Reshaping a minibinder for an alpha-L-rhamnosidase domain protein

The target is a Bacteroides protein containing an alpha-L-rhamnosidase C-terminal domain, and the sequence here may be just one domain of it. The site comprises a largely hydrophobic helix, a strand available for backbone pairing, and nearby loops.

Target sequence: MHSSYLYIGTWFIEALGGIQRPEAGFKEFIIAPWINEKGPKQVRSHYNSMYGTIVSNWEVRDGKLDIEVVIPANTTALLKLPNVRLASVKEGGIGWKEAKGVRLESQQKDTVTFALEAGTYHFSAMMCFPHGEVRQAMIE

Starting binder, 70 residues: MKLFFRKGNRSVELDIDDEDAEDFLENLEERAYEFVERHGNEEMYEEFYKILEKLKKALKSGEKYPEFEL

Modelled complex:
């Protein structure tokens, strides 16, 4: 049996808070919360890693995402924010371009990915959920 | 309603409006179908539906702080 026992129960936990590790023993990880228009409005999650506690606490209110993440010392993370407008993203109350320890890694289909150094971060962003009517026209 | 999930060194607490709970469960079921289809494992399908059944029972019972250990 292989160490990749990613049972579906584990998948639930990882999807909600988004804390994910690409491989065991690495000090680089991913935070990619699954945020749904008809899902939870607030999620608090943590993972006790060998480098310290990783935290992902998010809330959506009136279309605004607020998310606190804690990246332990001697680690780095990719933060993937689904369905946010990049121009609206702030960290610590200032625009993301001015924030220390934050670098834009990519932007694809309204998913914005930041590379984060160790630290505690408070992001906010306006969300842009897709309207569903267009997707039906492409399939059938 | 508030739900708490724990597995080993991980935990998640979520807060979902009662009016969204049914749609949330439907979304979870759809996502789990996608996950099972990608992996093609009947055992995972069975395990997933045990978890969903517990969630549905907690929703119907009105349990204030249901906890799940996965």
């Amino acid at each position: 049996m292989h160490s990749s026992y990613l049972y579906i129960g584990t998948w639930f936990i990882e999807a909600l808070g988004g804390i994910q590790r690409p491989e065991a023993g690495f000090k680089e990880f991913i935070i990619a919360p699954w945020i749904n228009e008809k899902g939870p409005k607030q999620v608090r999650s943590h993972y006790n890693s060998m480098y310290g506690t990783i935290v992902s606490n998010w809330e959506v209110r009136d279309g605004k995402l607020d998310i606190e993440v804690v990246i332990p010392a001697n680690t780095t993370a990719l933060l993937k924010l689904p369905n946010v407008r990049l121009a609206s993203v702030k960290e610590g109350g200032i625009g993301w371009k001015e924030a220390k320890g934050v670098r834009l890694e990519s932007q694809q289909k309204d998913t914005v990915t930041f590379a984060l150094e160790a630290g505690t971060y408070h992001f906010s962003a306006m969300m842009c959920f897709p309207h569903g009517e267009v997707r039906q026209a492409m399939i059938e | 309603m508030k739900l708490f999930f724990r597995k080993g060194n991980r935990s998640v607490e979520l807060d979902i409006d009662d009016e969204d709970a049914e749609d949330f469960l439907e979304n979870l079921e759809e996502r789990a179908y996608e996950f099972v289809e990608r992996h093609g494992n009947e055992e995972m399908y069975e395990e997933f539906y045990k978890i969903l059944e517990k969630l549905k029972k907690a929703l119907k019972s009105g349990e204030k702080y249901p906890e799940f250990e996965l």

At the start, the binder's second strand pairs with target Lys41 through Asn48, while its first two helices cover target Ile8, Trp11, Phe12, Leu16 and Trp34. Every structure, gain, loss and tie here is computed rather than measured. Each mutant carries swaps in the parent, the best binder so far.

Q: What happens with p.Phe4Leu, in the first strand?

A: The swap is predicted to be harmful, so the parent stays. Phe4 has no consistent target contact, yet the mutant cannot be placed reliably. The ring may support the binder's own fold.

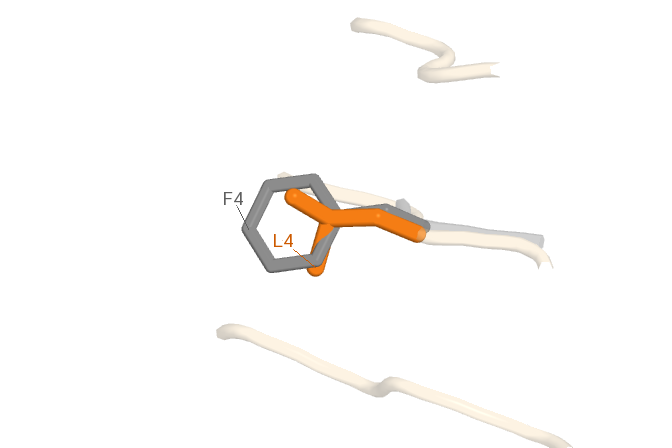
Binder swap p.Phe4Leu, old side chain gray and new orange; target residues, elsewhere blue, are too distant to draw. Here and below, any dashes link polar atoms that lie close in one sampled model; the text follows the consensus of the predictions, so the two can differ.

Q: How does p.Ile16Ser + p.Asp23Glu + p.Glu47Leu fare?

A: Computed binding goes down, and the mutant is dropped. In the parent, Ile16 rests on target Gly39 and Pro40, Asp23 on target Lys38, and Glu47 on target Ile8. The mutant's placement is uncertain, so contacts cannot assign blame.

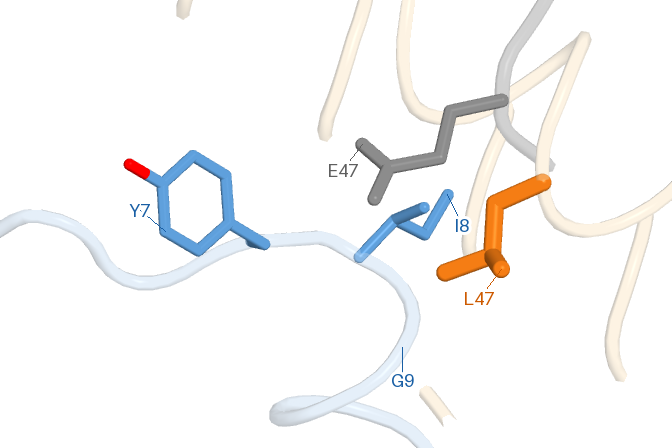
Swap p.Glu47Leu overlaid on the parent's pose, near target Tyr7, Ile8 and Gly9.

Q: What about p.Glu13Leu + p.Leu14Asn + p.Asp15Asn, along the second strand?

A: The set is predicted to be harmless, but is not kept. Position 14 loses target Leu16, while Asn15 adds a hydrogen bond to target Gln42. Backbone pairing with target Lys41, Gln42 and Arg44 survives, which may explain the tolerance.

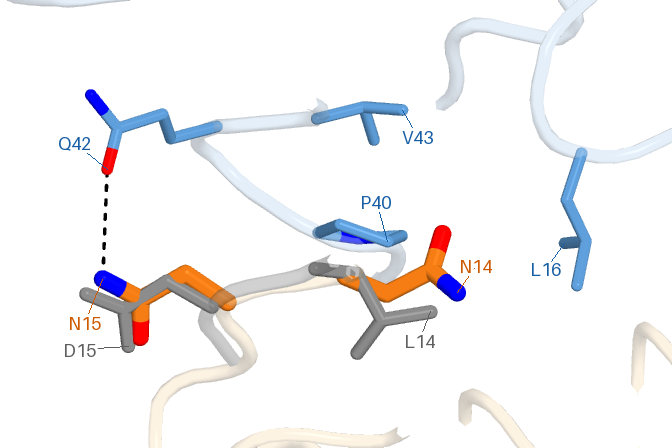
Swaps p.Asp15Asn and p.Leu14Asn with target Leu16, Pro40, Gln42 and Val43.

Q: And p.Val12Leu, on the same strand?

A: Computed binding holds about level, and the parent stays. Leucine keeps the hydrophobic contacts with target Ile13 and Leu16, though it leaves target Ser45. One extra carbon seems to fit.

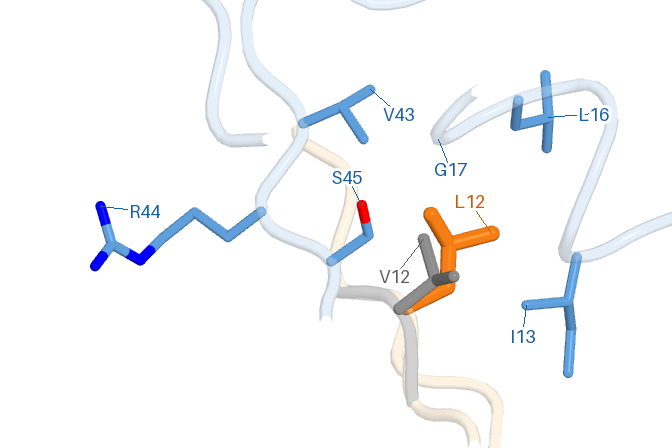
Swap p.Val12Leu among target Ile13, Leu16 and Ser45.

Q: What comes of p.Lys7Arg + p.Arg10His, flanking the turn between the strands?

A: The predicted effect is positive, and this becomes the parent. Lys7 only grazes target Thr10, whereas Arg7 lies against it and forms a hydrogen bond, despite the like charge of target Arg21 nearby. His10 gives up a salt bridge to target Glu14 but adds contact with target Ile19. Either swap could be responsible.

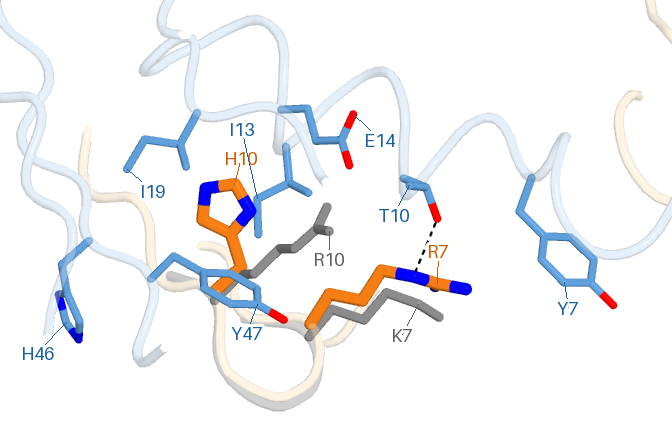
Swaps p.Arg10His and p.Lys7Arg with target Thr10, Glu14, Ile19 and Tyr47.

Q: Where does p.His39Tyr + p.Glu47Gln, in the helices, lead?

A: The pair is computed to be neutral and is left behind. Tyr39 merely brushes target Met1. Gln47 stays against target Tyr7 and trades packing on target Ile8 for a hydrogen bond to its backbone.

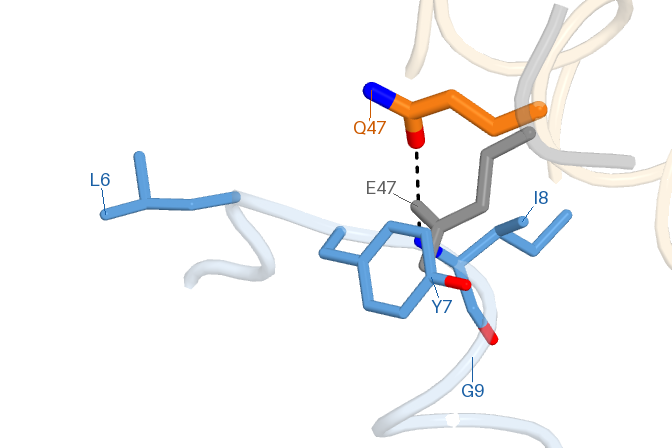
Swap p.Glu47Gln beside target Leu6, Tyr7, Ile8 and Gly9.

Q: What does p.Asn9Gly do in the turn?

A: Computed binding goes up sharply, giving a new parent. Asparagine's packing on target Tyr47 and Asn48 disappears, but the backbone pairing with the latter remains. Further along, binder Val12, Glu13 and Leu14 gain contacts with target Gly17, Arg44 and Val43, respectively. Glycine allows backbone angles that other residues find costly, so it may relax the turn and let the strand settle.

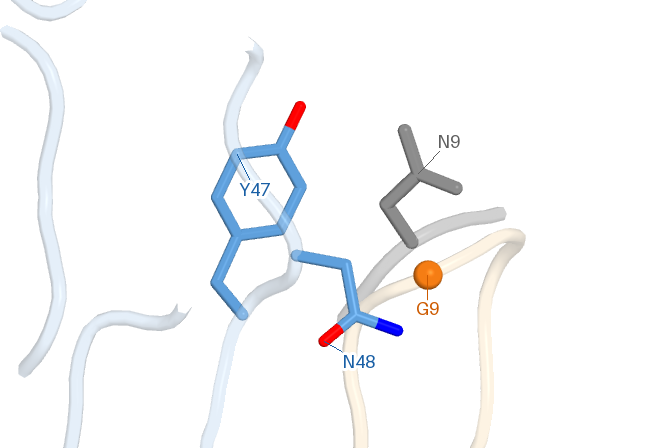
Swap p.Asn9Gly beside target Tyr47 and Asn48.

Q: How about p.Ile16Leu + p.Phe24Leu, in the second strand and first helix?

A: The predicted effect is strongly negative, so the parent stands. Phe24 spans target Leu16, Trp34, Gly39 and Pro40, and Ile16 shares the last two. Each new leucine retains only target Pro40. Losing the broad ring plausibly leaves a gap, though neither swap is tested alone.

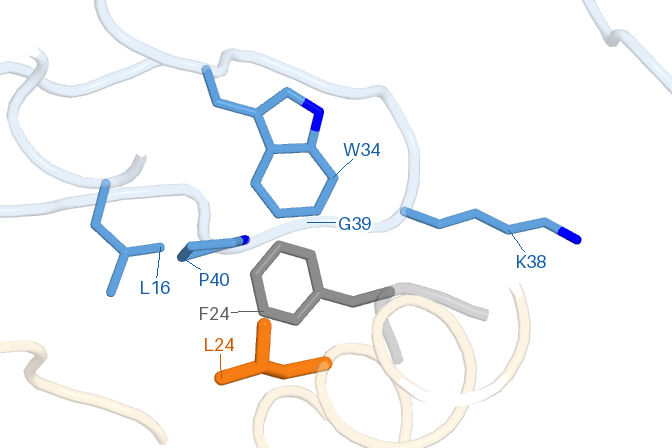
Swap p.Phe24Leu with target Leu16, Trp34, Gly39 and Pro40.

Q: What follows from p.Arg7Tyr + p.Glu13Val, one in each strand?

A: This mutant is computed to be highly unfavorable and is discarded. The new tyrosine reaches the target's Tyr7 but abandons target Thr10 and Ile13, hydrogen bond included. Val13 loses packing on target Arg44 yet keeps its backbone pairing. Since position 13 accepts leucine in an earlier mutant, position 7 is the likelier cause.

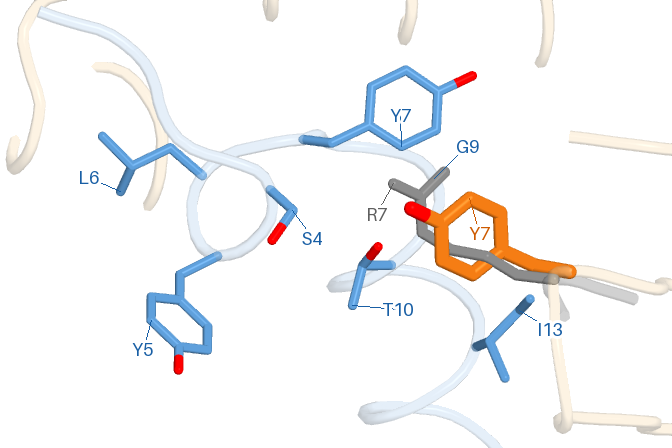
Swap p.Arg7Tyr near target Tyr7, Thr10 and Ile13.

Q: What should we expect from p.Leu14Arg + p.Asp20Asn + p.Glu43Ala?

A: Computed binding goes down steeply, and the parent remains. Arg14 hydrogen-bonds to the backbone of target Leu16 and Trp34, but brings charge into leucine's nonpolar spot by target Pro40 and Val43, where shedding water is probably costly. Target Lys41 loses both its salt bridge to position 20 and its backbone bond to binder Asp15. Position 43 makes no lasting contact either way.

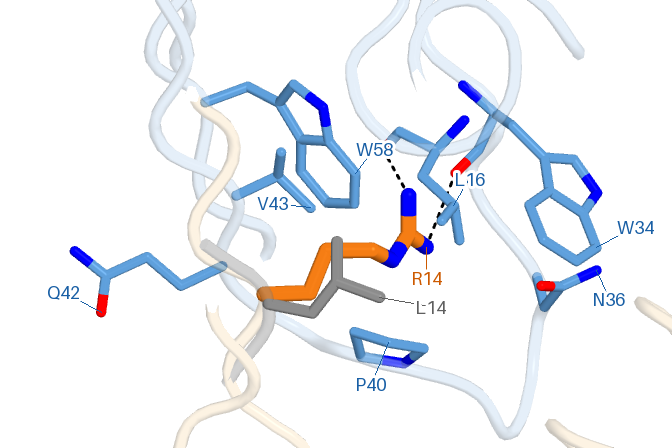
Swap p.Leu14Arg among target Leu16, Trp34, Pro40 and Val43.

Q: How do the helices take p.Asn27Met + p.Phe35Tyr + p.Phe48Ala?

A: The trio is predicted to be helpful and is carried forward. Met27 extends the contact with target Trp34 to target Asn36 and Lys38. Tyr35 stays on target Ile8 and Trp11 and, now bearing a hydroxyl, hydrogen-bonds to the backbone of target Tyr5. Ala48, though small, keeps target Phe12 and meets target Ile8. The credit cannot be divided.

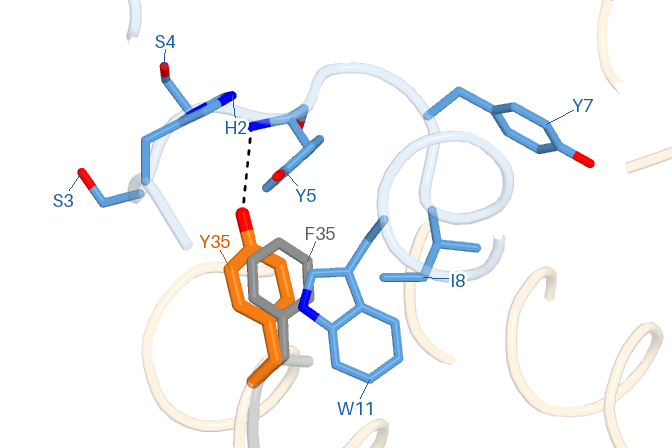
Swap p.Phe35Tyr with target Tyr5, Ile8 and Trp11.

Q: What is the effect of p.Arg6Tyr + p.Asp23Glu + p.Leu28Val?

A: It is predicted to be very harmful, and nothing is kept. In the first helix, Leu28 touches target Trp11, Phe12, Leu16 and Trp34, while valine reaches only target Phe12 and Trp34. Position 6 stays marginal, and Glu23 sits more firmly on target Lys38, so the shorter valine is the natural suspect.

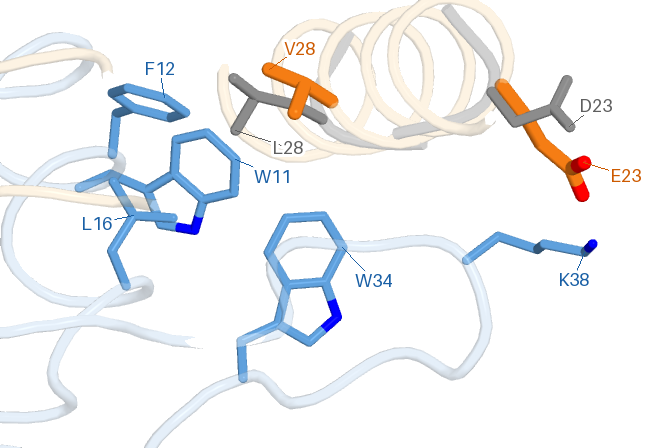
Swaps p.Leu28Val and p.Asp23Glu with target Trp11, Phe12, Leu16, Trp34 and Lys38.

Q: And p.Arg7Ser + p.Gly9Arg + p.Asp17Ile, in and around the strands?

A: The predicted effect is negative, leaving the parent in place. Ser7 loses target Tyr7 and Thr10. Arg9 adds packing on target Tyr47 and Asn48, much like the original asparagine, but may sacrifice glycine's freedom in the turn. Ile17 leans on target Lys41, whose salt bridge to binder Asp20 disappears.

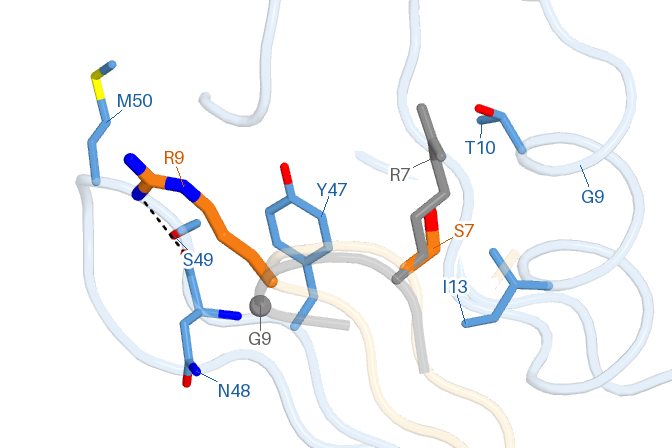
Swaps p.Gly9Arg and p.Arg7Ser with target Thr10, Ile13, Tyr47 and Asn48.

Q: What does p.Glu47Gln do by itself?

A: Computed binding is essentially unchanged, and Glu47 stays. Both side chains rest on target Tyr7, suggesting that this contact needs no charge.

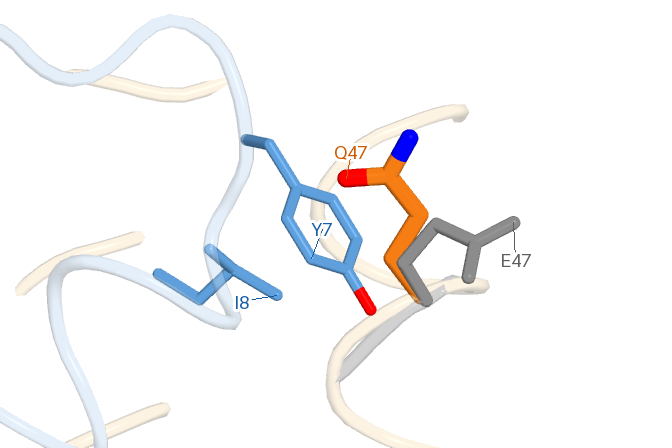
Swap p.Glu47Gln next to target Tyr7 and Ile8.

Q: How does p.Phe24Met + p.Tyr35Leu play out in the first helix?

A: The pair is computed to be strongly unfavorable and is set aside. Met24 holds only target Pro40 from phenylalanine's wide footprint. Leu35 keeps target Ile8 and Trp11 but loses target Tyr5 and its hydrogen bond. Both replacements tried at position 24 shrink the same patch, hinting that the ring matters.

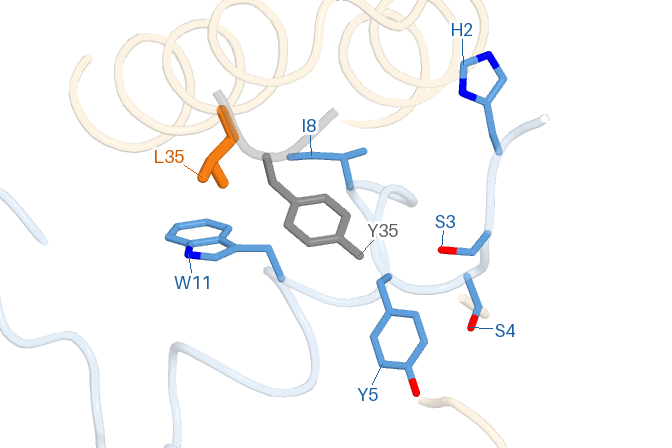
Swap p.Tyr35Leu near target Tyr5, Ile8 and Trp11.

Q: What happens with p.Glu13Gln + p.Asp20Ser + p.Glu47Lys?

A: Computed binding goes far down, so the parent continues. Gln13 preserves backbone pairing, Ser20 loses the salt bridge to target Lys41 and most contact with target Lys38, and Lys47 leaves target Tyr7. Binder Ala48 also parts from target Ile8 and Phe12. Removing three acids while adding a base may suit this site's lysines and arginine poorly.

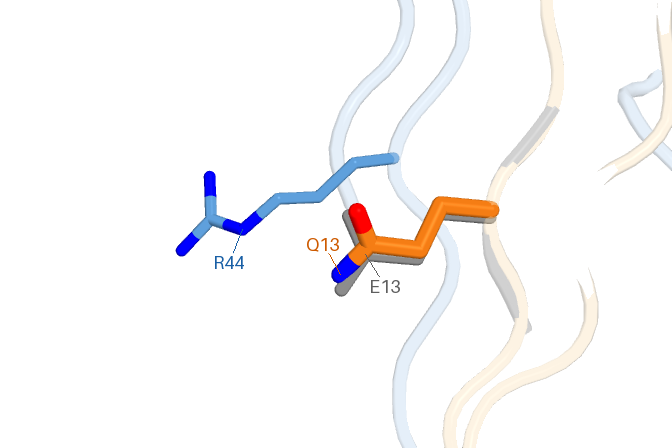
Swap p.Glu13Gln opposite target Arg44.

Q: What about p.Val12Trp + p.His39Leu + p.Ile51Met?

A: The predicted effect is large and negative, and the mutant is dropped. Trp12 hydrogen-bonds to the backbone of target Ile13 but loses valine's contacts with target Leu16 and Gly17. Leu39 leaves target Ser3, and Met51 leaves target Phe12. The binder shifts and loses its Arg7 hydrogen bond to target Thr10, perhaps because tryptophan is too bulky where valine and leucine fit.

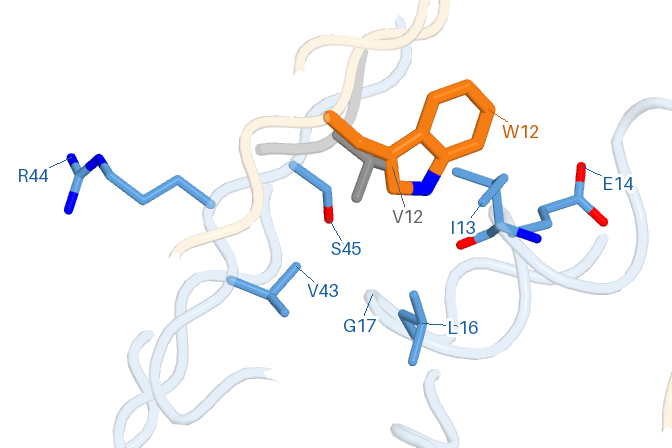
Swap p.Val12Trp among target Ile13, Glu14, Leu16, Gly17 and Ser45.

Q: Where does p.Asp17Asn + p.Leu28Ile + p.Glu47Gln take us?

A: It is predicted to be severely harmful, and the parent holds. Ile28 keeps target Phe12 but loses target Trp11, Leu16 and Trp34. Position 17 remains peripheral and Gln47 alone is neutral, which points toward position 28. Isoleucine, like valine, branches close to the backbone, probably a poorer shape for this helix and patch.

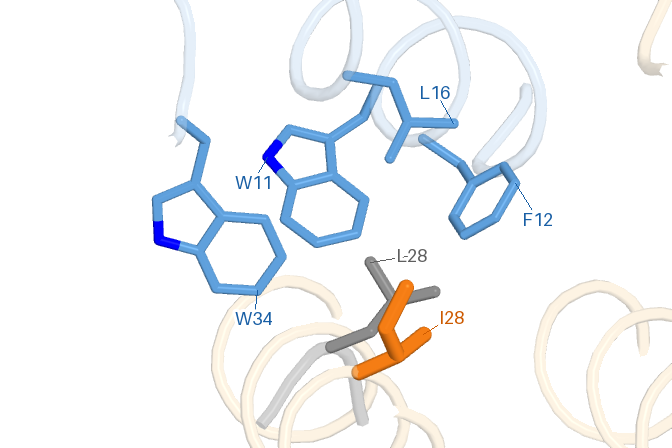
Swap p.Leu28Ile with target Trp11, Phe12, Leu16 and Trp34.

Q: What comes of p.Asp20Val, in the first helix?

A: The swap is predicted to be harmless, though Asp20 is retained. Valine still touches target Lys38 but cannot form the salt bridge to target Lys41. That bridge thus looks dispensable, and its loss alone is unlikely to explain earlier declines.

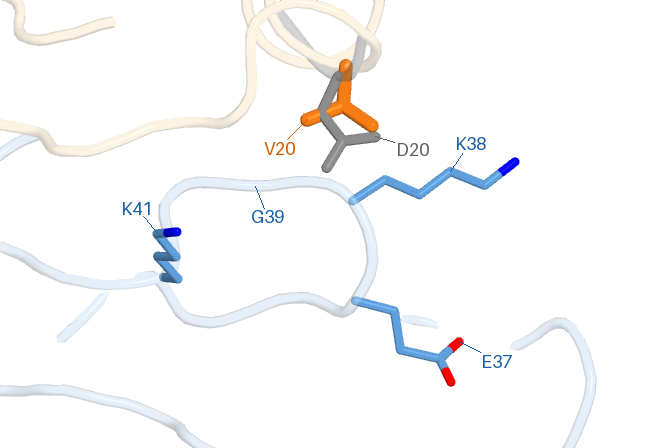
Swap p.Asp20Val near target Lys38 and Lys41.

The best design overall carries p.Lys7Arg + p.Asn9Gly + p.Arg10His + p.Asn27Met + p.Phe35Tyr + p.Phe48Ala. Its predicted binding is far better than the starting binder's, and its interface is modelled with confidence.

Final sequence: MKLFFRRGGHSVELDIDDEDAEDFLEMLEERAYEYVERHGNEEMYEEAYKILEKLKKALKSGEKYPEFEL

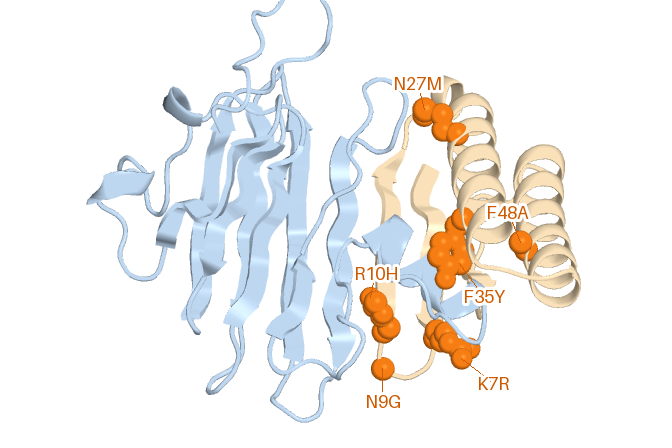
The final complex, target pale blue and binder pale orange, with side chains that differ from the start as orange spheres.

The predictions favor a binder strand that pairs with target Lys41 through Asn48 using the backbone of positions 9, 11, 13 and 15. Glycine at 9 gives the clearest single gain. Around it, the favored designs have arginine at 7 reaching target Thr10, histidine at 10, and a modest aliphatic side chain at 12.

Over the target's hydrophobic face, the predictions favor phenylalanine at binder position 24, leucine at 28 and tyrosine at 35, accompanied by methionine at 27 and alanine at 48, although this evidence comes from combined swaps. The acids at 20 and 47 can each be spared individually. With the same caution about combinations, the things to avoid are great bulk at 12, positive charge at 14, losing the ring at 24, valine or isoleucine at 28, and stripping several acids at once.